The target is a DUF3455 domain-containing protein from Acidobacteriaceae.

Target sequence: MILALALLALFAPQQTADPTLPPATAHVRYTVEGHGVQTYNCTAQNGGFAWVFEEPAAGLFDPTTHQQIGVHTAGPTWTWSDGSSITGKVLQTKPSDNPANIPWLLLETHPTGTTTGALSNITFVRRSDTQAGQAPTSGCDAKNVNVVLRVPYAATYTFYSTN

Starting minibinder: MIIILKKLKDDSFYIDIFDKKGKLVFSAYVKSIEKAGEAVGDSKNIKEAFLRVAKTAKYIELEVDEDFNIVNQDKAKILN

A model of the two together, with the target as the first chain:
Amino acid sequence: MILALALLALFAPQQTADPTLPPATAHVRYTVEGHGVQTYNCTAQNGGFAWVFEEPAAGLFDPTTHQQIGVHTAGPTWTWSDGSSITGKVLQTKPSDNPANIPWLLLETHPTGTTTGALSNITFVRRSDTQAGQAPTSGCDAKNVNVVLRVPYAATYTFYSTN
Amino acid sequence: MIIILKKLKDDSFYIDIFDKKGKLVFSAYVKSIEKAGEAVGDSKNIKEAFLRVAKTAKYIELEVDEDFNIVNQDKAKILN
């Protein structure tokens, strides 16, 4: 029925347009600014060379006070100053509007070790509003295999619970 | 040890320090080049490198030894 489909389309935007948003049942607990580096290794590949992503290394900062709240490291892992930590698995990606910026992400997260502290109930992390962090398109060759490149980046990280 | 200083548009800075294993061991926001120098123990040669960043670039990556001496200034990385 054409009228019923038109009425459903008028109310259809219950779905997010941004695939990196978590389920509607997820609630924001923390929003922080990440500042640091994306780390790449110059790697020999089939007949050539490429910068291969290794890991993030960033401070996590209160967006108003600029106090450091934690760190973001390999895994990917987020660790708060109280020692609580989570690891993530990427669920969704969205390209940034500017290709010089690393993509936006939604990650499902789980505690690493203890189940207490600020991160203990966190189930999703979103990386958004990314700035820079992409590997360069040149500069990896036979002369610098295994060289580590640190590319500065910034991002917003939003932490969600589903309780 | 690696030190990265990143200048922001408002002339504030982020400073990151990585140990020999590549682990981030210090990260801070500072409002001035003088405060960035204090974060590295007011080492003269590192403060002079920071002053060059403030004049010419968006960020610098320095390799330093455990006494905060710059190891091989030819390999200091400056990006705009």

Every structure and binding outcome here is predicted by computer rather than measured.

## Tyr14 to Ile

Problem: Tyr14, on the binder's second strand, rests against the target's His35 and Phe61 and hydrogen bonds to that histidine. What happens when it becomes Ile?

Solution: The candidate is a better predicted binder and becomes the best design so far. Ile14 gives up the hydrogen bond but keeps both packing partners. Meanwhile, binder Lys6 gains a hydrogen bond to the backbone of target Tyr153, and binder Leu8 settles against target His35. The smaller side chain may let the first strand draw closer.

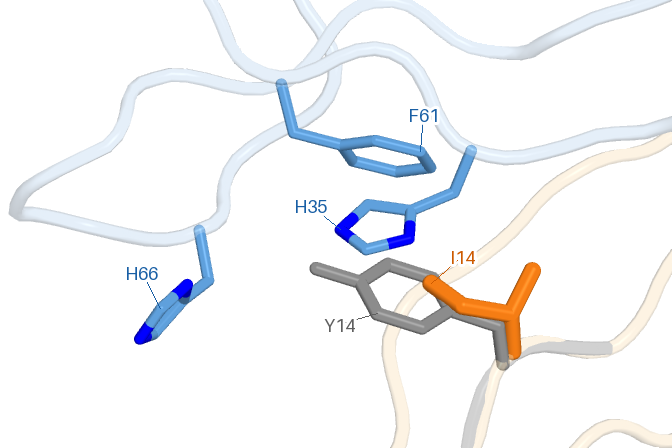
Tyr14 to Ile, with the old side chain in gray, the new one in orange, and target His35, Phe61 and His66 in blue. Throughout, dashed lines are the polar contacts of just the one model drawn; some don't hold up in repeat predictions, and the text doesn't count them.

## Asp16 to Trp

Problem: On the same binder strand, Asp16 only grazes the target's His35 and Gly36. How does a bulky Trp fare here?

Solution: This swap is predicted to bind far more weakly. Trp16 packs against both residues and hydrogen bonds to the His35 backbone, while binder Ser27 gains a hydrogen bond to target Gln68. However, binder Lys6 loses its bond to target Tyr153, so accommodating the ring may disturb a more valuable interaction.

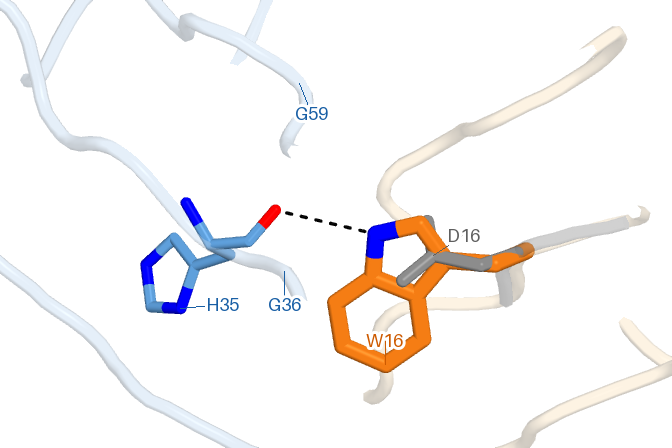
Asp16 to Trp, beside target His35, Gly36 and Gly59.

## Ser27 to His

Problem: Ser27, on the binder's third strand, lightly brushes target His35, Gly59, Phe61 and Gln68. What does a swap to His do?

Solution: The result is a much poorer predicted binder. It cannot be placed reliably on the target, so its contacts are unknown. Perhaps a space that accepts serine is too tight for a ring.

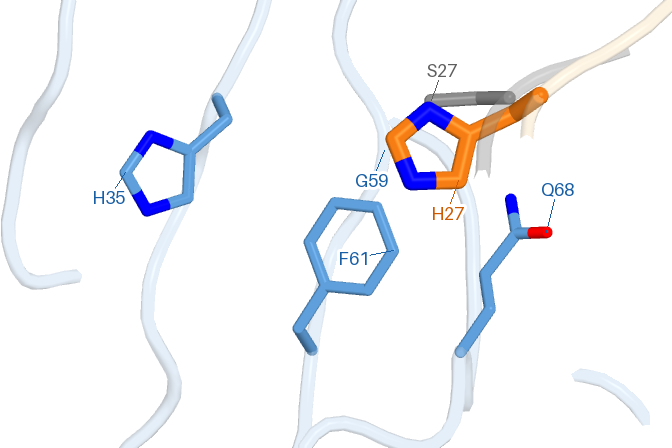
Ser27 to His, overlaid on the earlier design's pose near target His35, Gly59, Phe61 and Gln68.

## Leu24 to Ala

Problem: From a binder loop, Leu24 leans on the target's Ala57 and Ala58. What comes of trimming it to Ala?

Solution: The candidate is expected to be a far weaker binder, and no dependable complex emerges. The target's alanines have little reach, so the binder probably has to supply the nonpolar bulk that covers them.

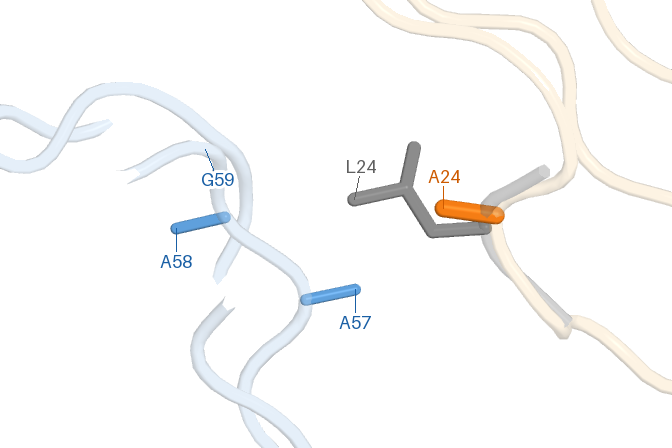
Leu24 to Ala, superimposed on the earlier design's pose beside target Ala57, Ala58 and Gly59.

## Leu8 to His

Problem: Leu8, on the binder's first strand, lies against target His35. How does His compare in its place?

Solution: Predicted binding is much weaker. His8 hardly meets the target histidine, and binder Ile14 loses its packing against target Phe61. Leucine's flexible, nonpolar side chain seems to fit this spot better than a flat, polar ring.

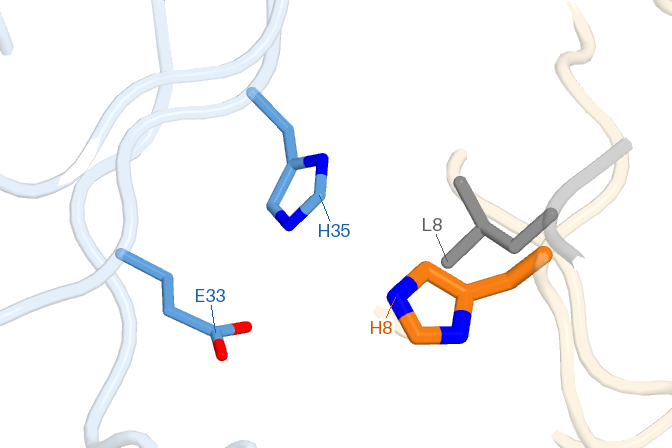
Leu8 to His, with target Glu33 and His35.

## Leu24 to Arg

Problem: Binder Leu24 covers target Ala57 and Ala58. What if the loop carries a long, positively charged Arg instead?

Solution: This is a far poorer predicted binder, with no trustworthy placement on the target. Taken with the alanine swap, it suggests that the position needs both size and nonpolar character, since the target's alanines offer nothing to balance a charge.

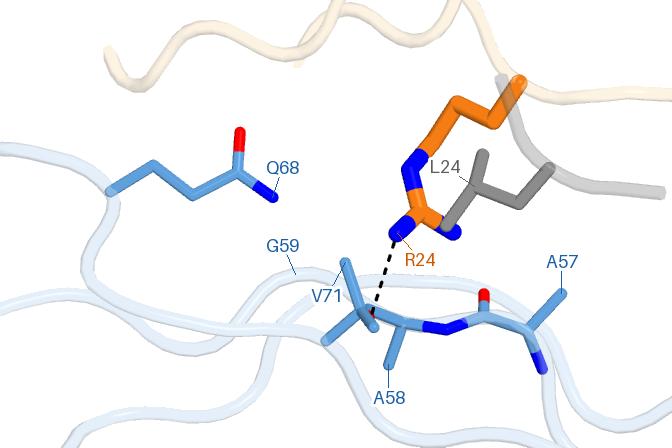
Leu24 to Arg, near target Ala57, Ala58, Gly59, Gln68 and Val71.

## Tyr59 to Leu

Problem: Tyr59, on the binder's fourth strand, sits against target Pro152. What is the effect of Leu, which is hydrophobic but has no ring?

Solution: The candidate is predicted to bind much more weakly, and its position on the target is uncertain. Branched leucine may fit awkwardly where a flat ring lies comfortably, though there are no contacts to confirm this.

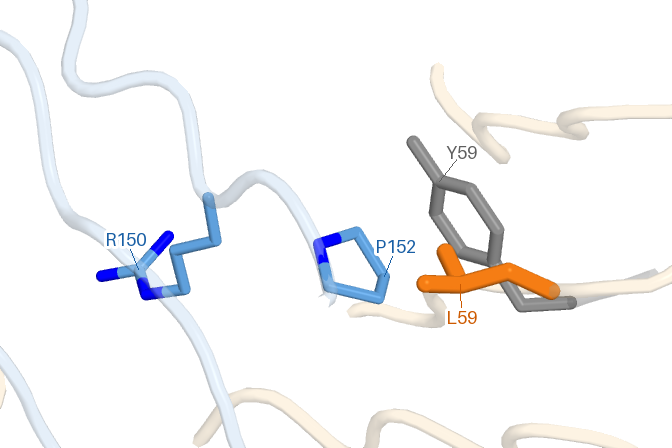
Tyr59 to Leu, overlaid on the earlier design's pose with target Arg150 and Pro152.

## Phe18 to Glu

Problem: Phe18, on the binder's second strand, touches target Val37, Ala57 and Arg150. How does a negatively charged Glu do among these neighbors?

Solution: A far weaker binder is expected. Glu18 packs against Arg150 and forms a salt bridge with it, but leaves Val37 and Ala57. Binder Ile2 and Ile4 also come off that arginine, although binder Lys6 picks up target Pro152. The new charge pair apparently cannot repay the lost hydrophobic packing.

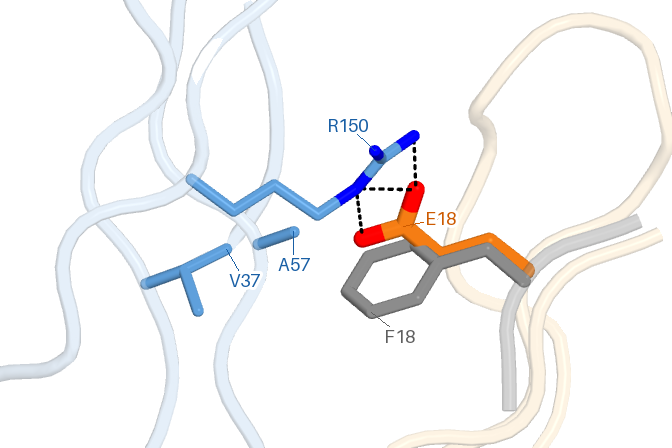
Phe18 to Glu, among target Val37, Ala57 and Arg150.

## Ile2 to Val

Problem: Ile2, on the binder's first strand, rests on target Arg150. Does shortening it to Val matter?

Solution: Predicted binding is about the same, and the best design so far keeps Ile2. Val2 still packs against the arginine, which suggests that isoleucine's extra carbon adds little.

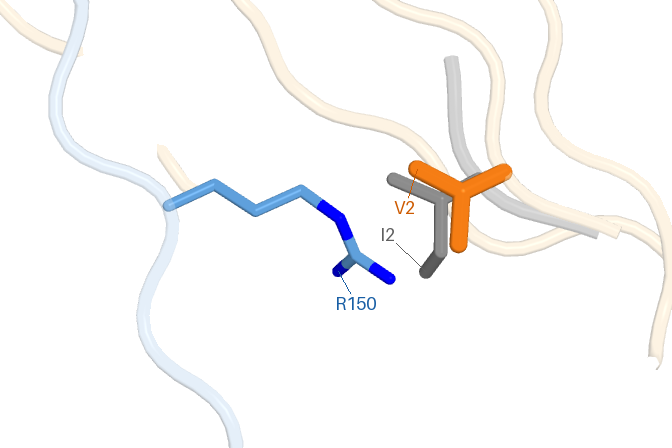
Ile2 to Val, next to target Arg150.

## Glu61 to Asp

Problem: The binder's Glu61, on the fourth strand, lies against target Arg150 and forms a salt bridge with it. What happens with Asp, the same charge on a shorter arm?

Solution: The swap yields a much poorer predicted binder, with no reliable bound arrangement. Reach is a likely reason, as a carboxylate set back by one carbon may no longer pair well with the arginine.

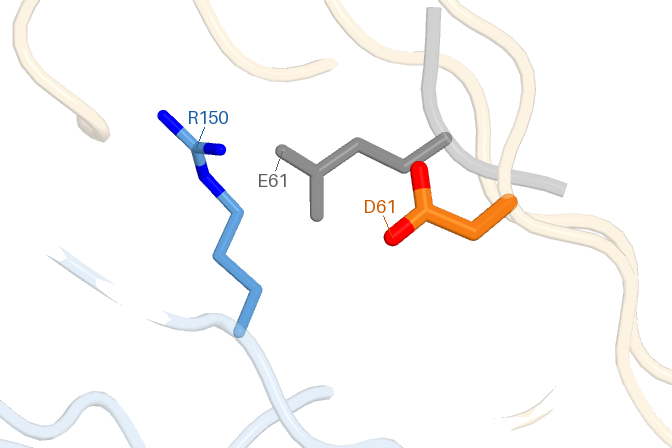
Binder Glu61 to Asp, with target Arg150.

## Ala28 to Ile

Problem: Ala28, on the binder's third strand, makes only glancing contact with target Phe61. What does the larger, more hydrophobic Ile bring?

Solution: This candidate is predicted to bind far more weakly. Ile28 still only skims the phenylalanine, and binder Ile2 loses its packing on target Arg150. The added bulk may unsettle the binder's seating without buying any contact.

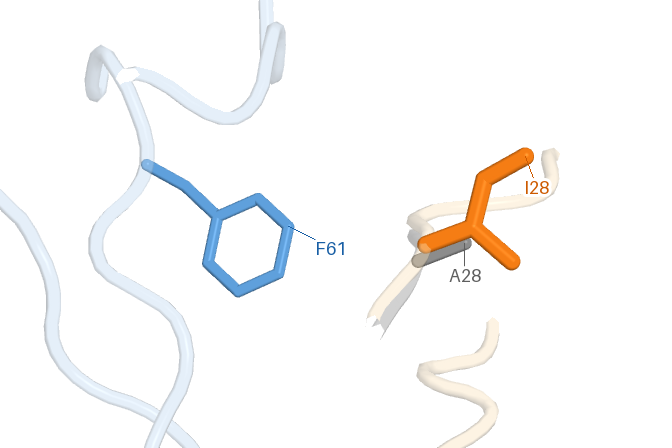
Ala28 to Ile, near target Phe61.

## Tyr59 to Arg

Problem: The ring of binder Tyr59 meets target Pro152. How does the design respond to Arg here?

Solution: It is expected to be a much weaker binder, and the complex is too uncertain to read. One possibility is that the new positive charge is repelled by the target's nearby Arg150.

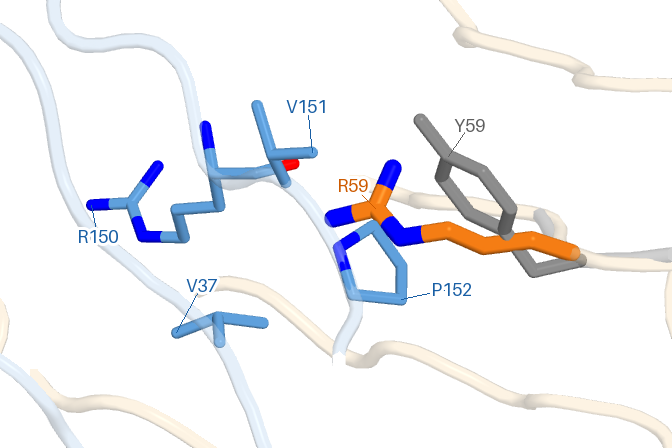
Tyr59 to Arg, superimposed on the earlier design's pose with target Val37, Arg150, Val151 and Pro152.

## Tyr59 to Ala

Problem: Swapping binder Tyr59 to Ala leaves just a methyl group where a ring meets target Pro152. What follows?

Solution: The candidate is predicted to bind about as tightly as the best design so far, which keeps Tyr59. Ala59 scarcely reaches the proline, so that packing appears dispensable. Leu and Arg therefore probably suffer from what they introduce more than from the missing ring.

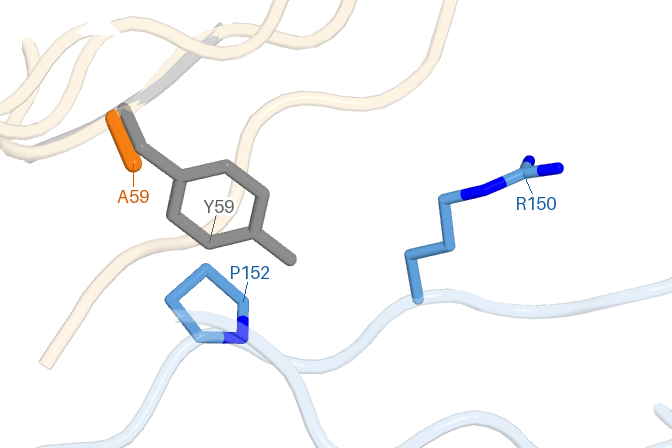
Tyr59 to Ala, beside target Arg150 and Pro152.

## Ile2 to Glu

Problem: Binder Ile2 offers a nonpolar surface to target Arg150. What if it becomes Glu, opposite in charge to the arginine?

Solution: This makes a far poorer predicted binder, without a convincing placement. Since Val is tolerated, the position seems to call for hydrophobic packing. Another acid might also compete with binder Glu61, which already pairs with the arginine.

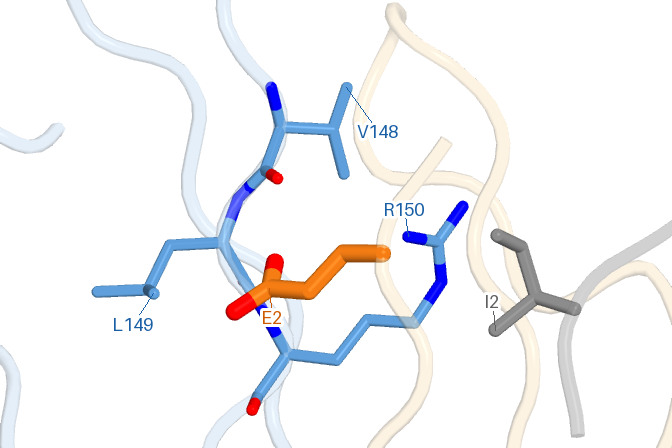
Ile2 to Glu, overlaid on the earlier design's pose near target Val148, Leu149 and Arg150.

## Tyr29 to His

Problem: Tyr29, on the binder's third strand, nestles against target Phe61 and His66. How does the smaller ring of His perform?

Solution: The candidate is predicted to bind more weakly. His29 keeps both contacts and adds a hydrogen bond to target His66, but the binder shifts, and its Ile2 and Phe18 lose their packing on target Arg150. The local gain may come at the expense of the fit elsewhere.

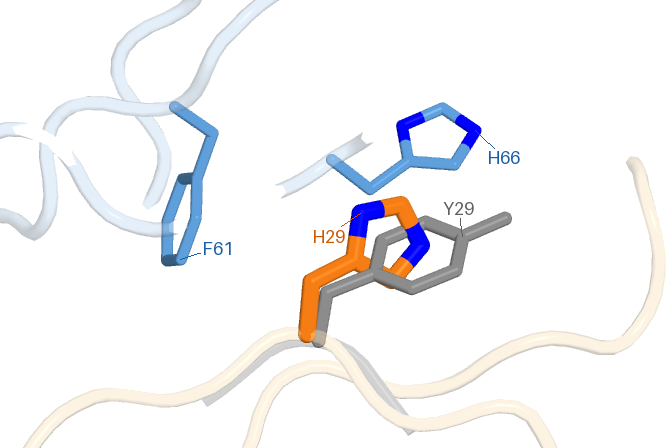
Tyr29 to His, with target Phe61 and His66.

## Ile14 to Thr

Problem: Binder Ile14 touches both His35 and Phe61 on the target. What changes with Thr, similarly branched but smaller and polar?

Solution: A much weaker binder is expected. Thr14 holds on to His35 but loses Phe61. Elsewhere, binder Tyr59 gains a hydrogen bond to the backbone of target Arg150, and binder Leu79 meets target Pro152. Those additions seem to matter less than spanning both target rings.

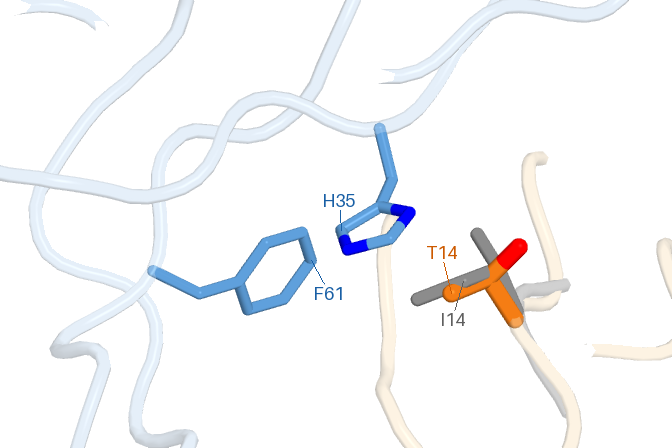
Ile14 to Thr, beside target His35 and Phe61.

## Ala28 to Ser

Problem: Binder Ala28 sits at the fringe of target Phe61. What does adding a hydroxyl, by a swap to Ser, do?

Solution: This candidate is predicted to bind more tightly and becomes the best design so far, carrying both Ile14 and Ser28. The serine still only grazes the phenylalanine, and the contacts do not explain the gain. Staying small may be why it fits where Ile does not.

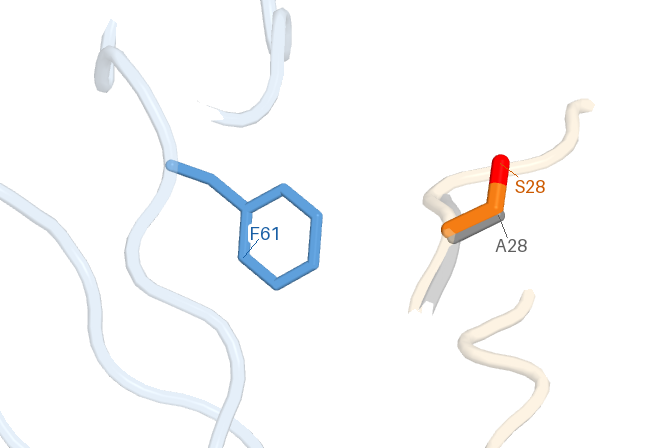
Ala28 to Ser, near target Phe61.

## Asp16 to Trp alongside Ser28

Problem: Binder Asp16 still makes only faint contact with target His35 and Gly36. How does Trp fare now that the binder carries Ser28?

Solution: It is again a far poorer predicted binder, so Asp16 stays. Trp16 packs against both residues and hydrogen bonds to the His35 backbone. New hydrogen bonds also join binder Ser27 to target Gln68, and binder Tyr29 to target Glu33 and His35. Yet binder Lys6 loses its bonds to target His35 and Tyr153, and binder Leu8 leaves His35. Both Trp candidates suggest that loosening the first strand is costly.

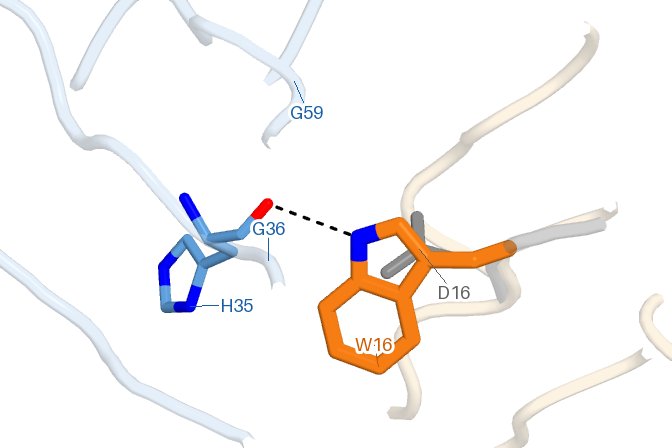
Asp16 to Trp, shown with target His35, Gly36 and Gly59.

## What this target wants

The best design overall combines Tyr14 to Ile with Ala28 to Ser. It is a far better predicted binder than the starting design, and its interface is modelled with confidence.

Final sequence: MIIILKKLKDDSFIIDIFDKKGKLVFSSYVKSIEKAGEAVGDSKNIKEAFLRVAKTAKYIELEVDEDFNIVNQDKAKILN

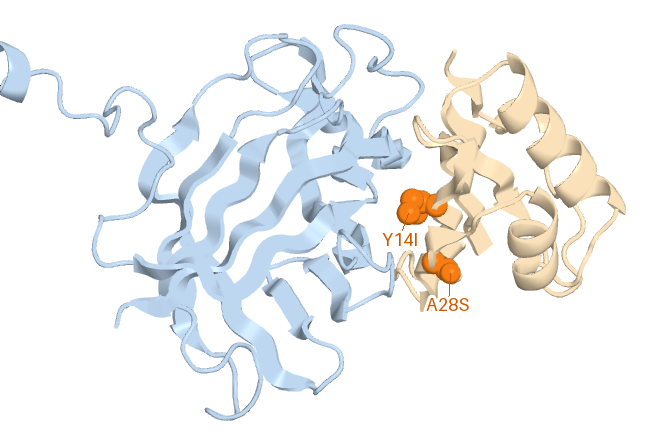
The whole final complex, with the target in pale blue, the binder in pale orange, and the changed side chains, Ile14 and Ser28, as orange spheres.

Around target Arg150, the predictions favor nonpolar packing from binder Ile2, Ile4 and Phe18, plus a salt bridge with the full reach of binder Glu61. Val also serves at binder position 2, but Glu is best avoided at 2 and 18. Binder Phe18 and Leu24 together cover target Val37, Ala57 and Ala58, where sizable hydrophobic side chains are preferred.

Around target His35 and Phe61, they favor Ile at binder position 14 to span both rings, Leu8 beside the histidine, and Tyr29 against target Phe61 and His66. The hydrogen bonds from binder Lys6 to target His35 and the Tyr153 backbone look worth preserving.

Binder positions 16, 27 and 28 touch the target only lightly and do best with small side chains: Asp, Ser and Ser. Binder position 59 accepts Tyr or Ala, but not Leu or Arg. Across the site, the predictions tend to favor keeping the existing fit over adding a hydrogen bond or salt bridge that disrupts it.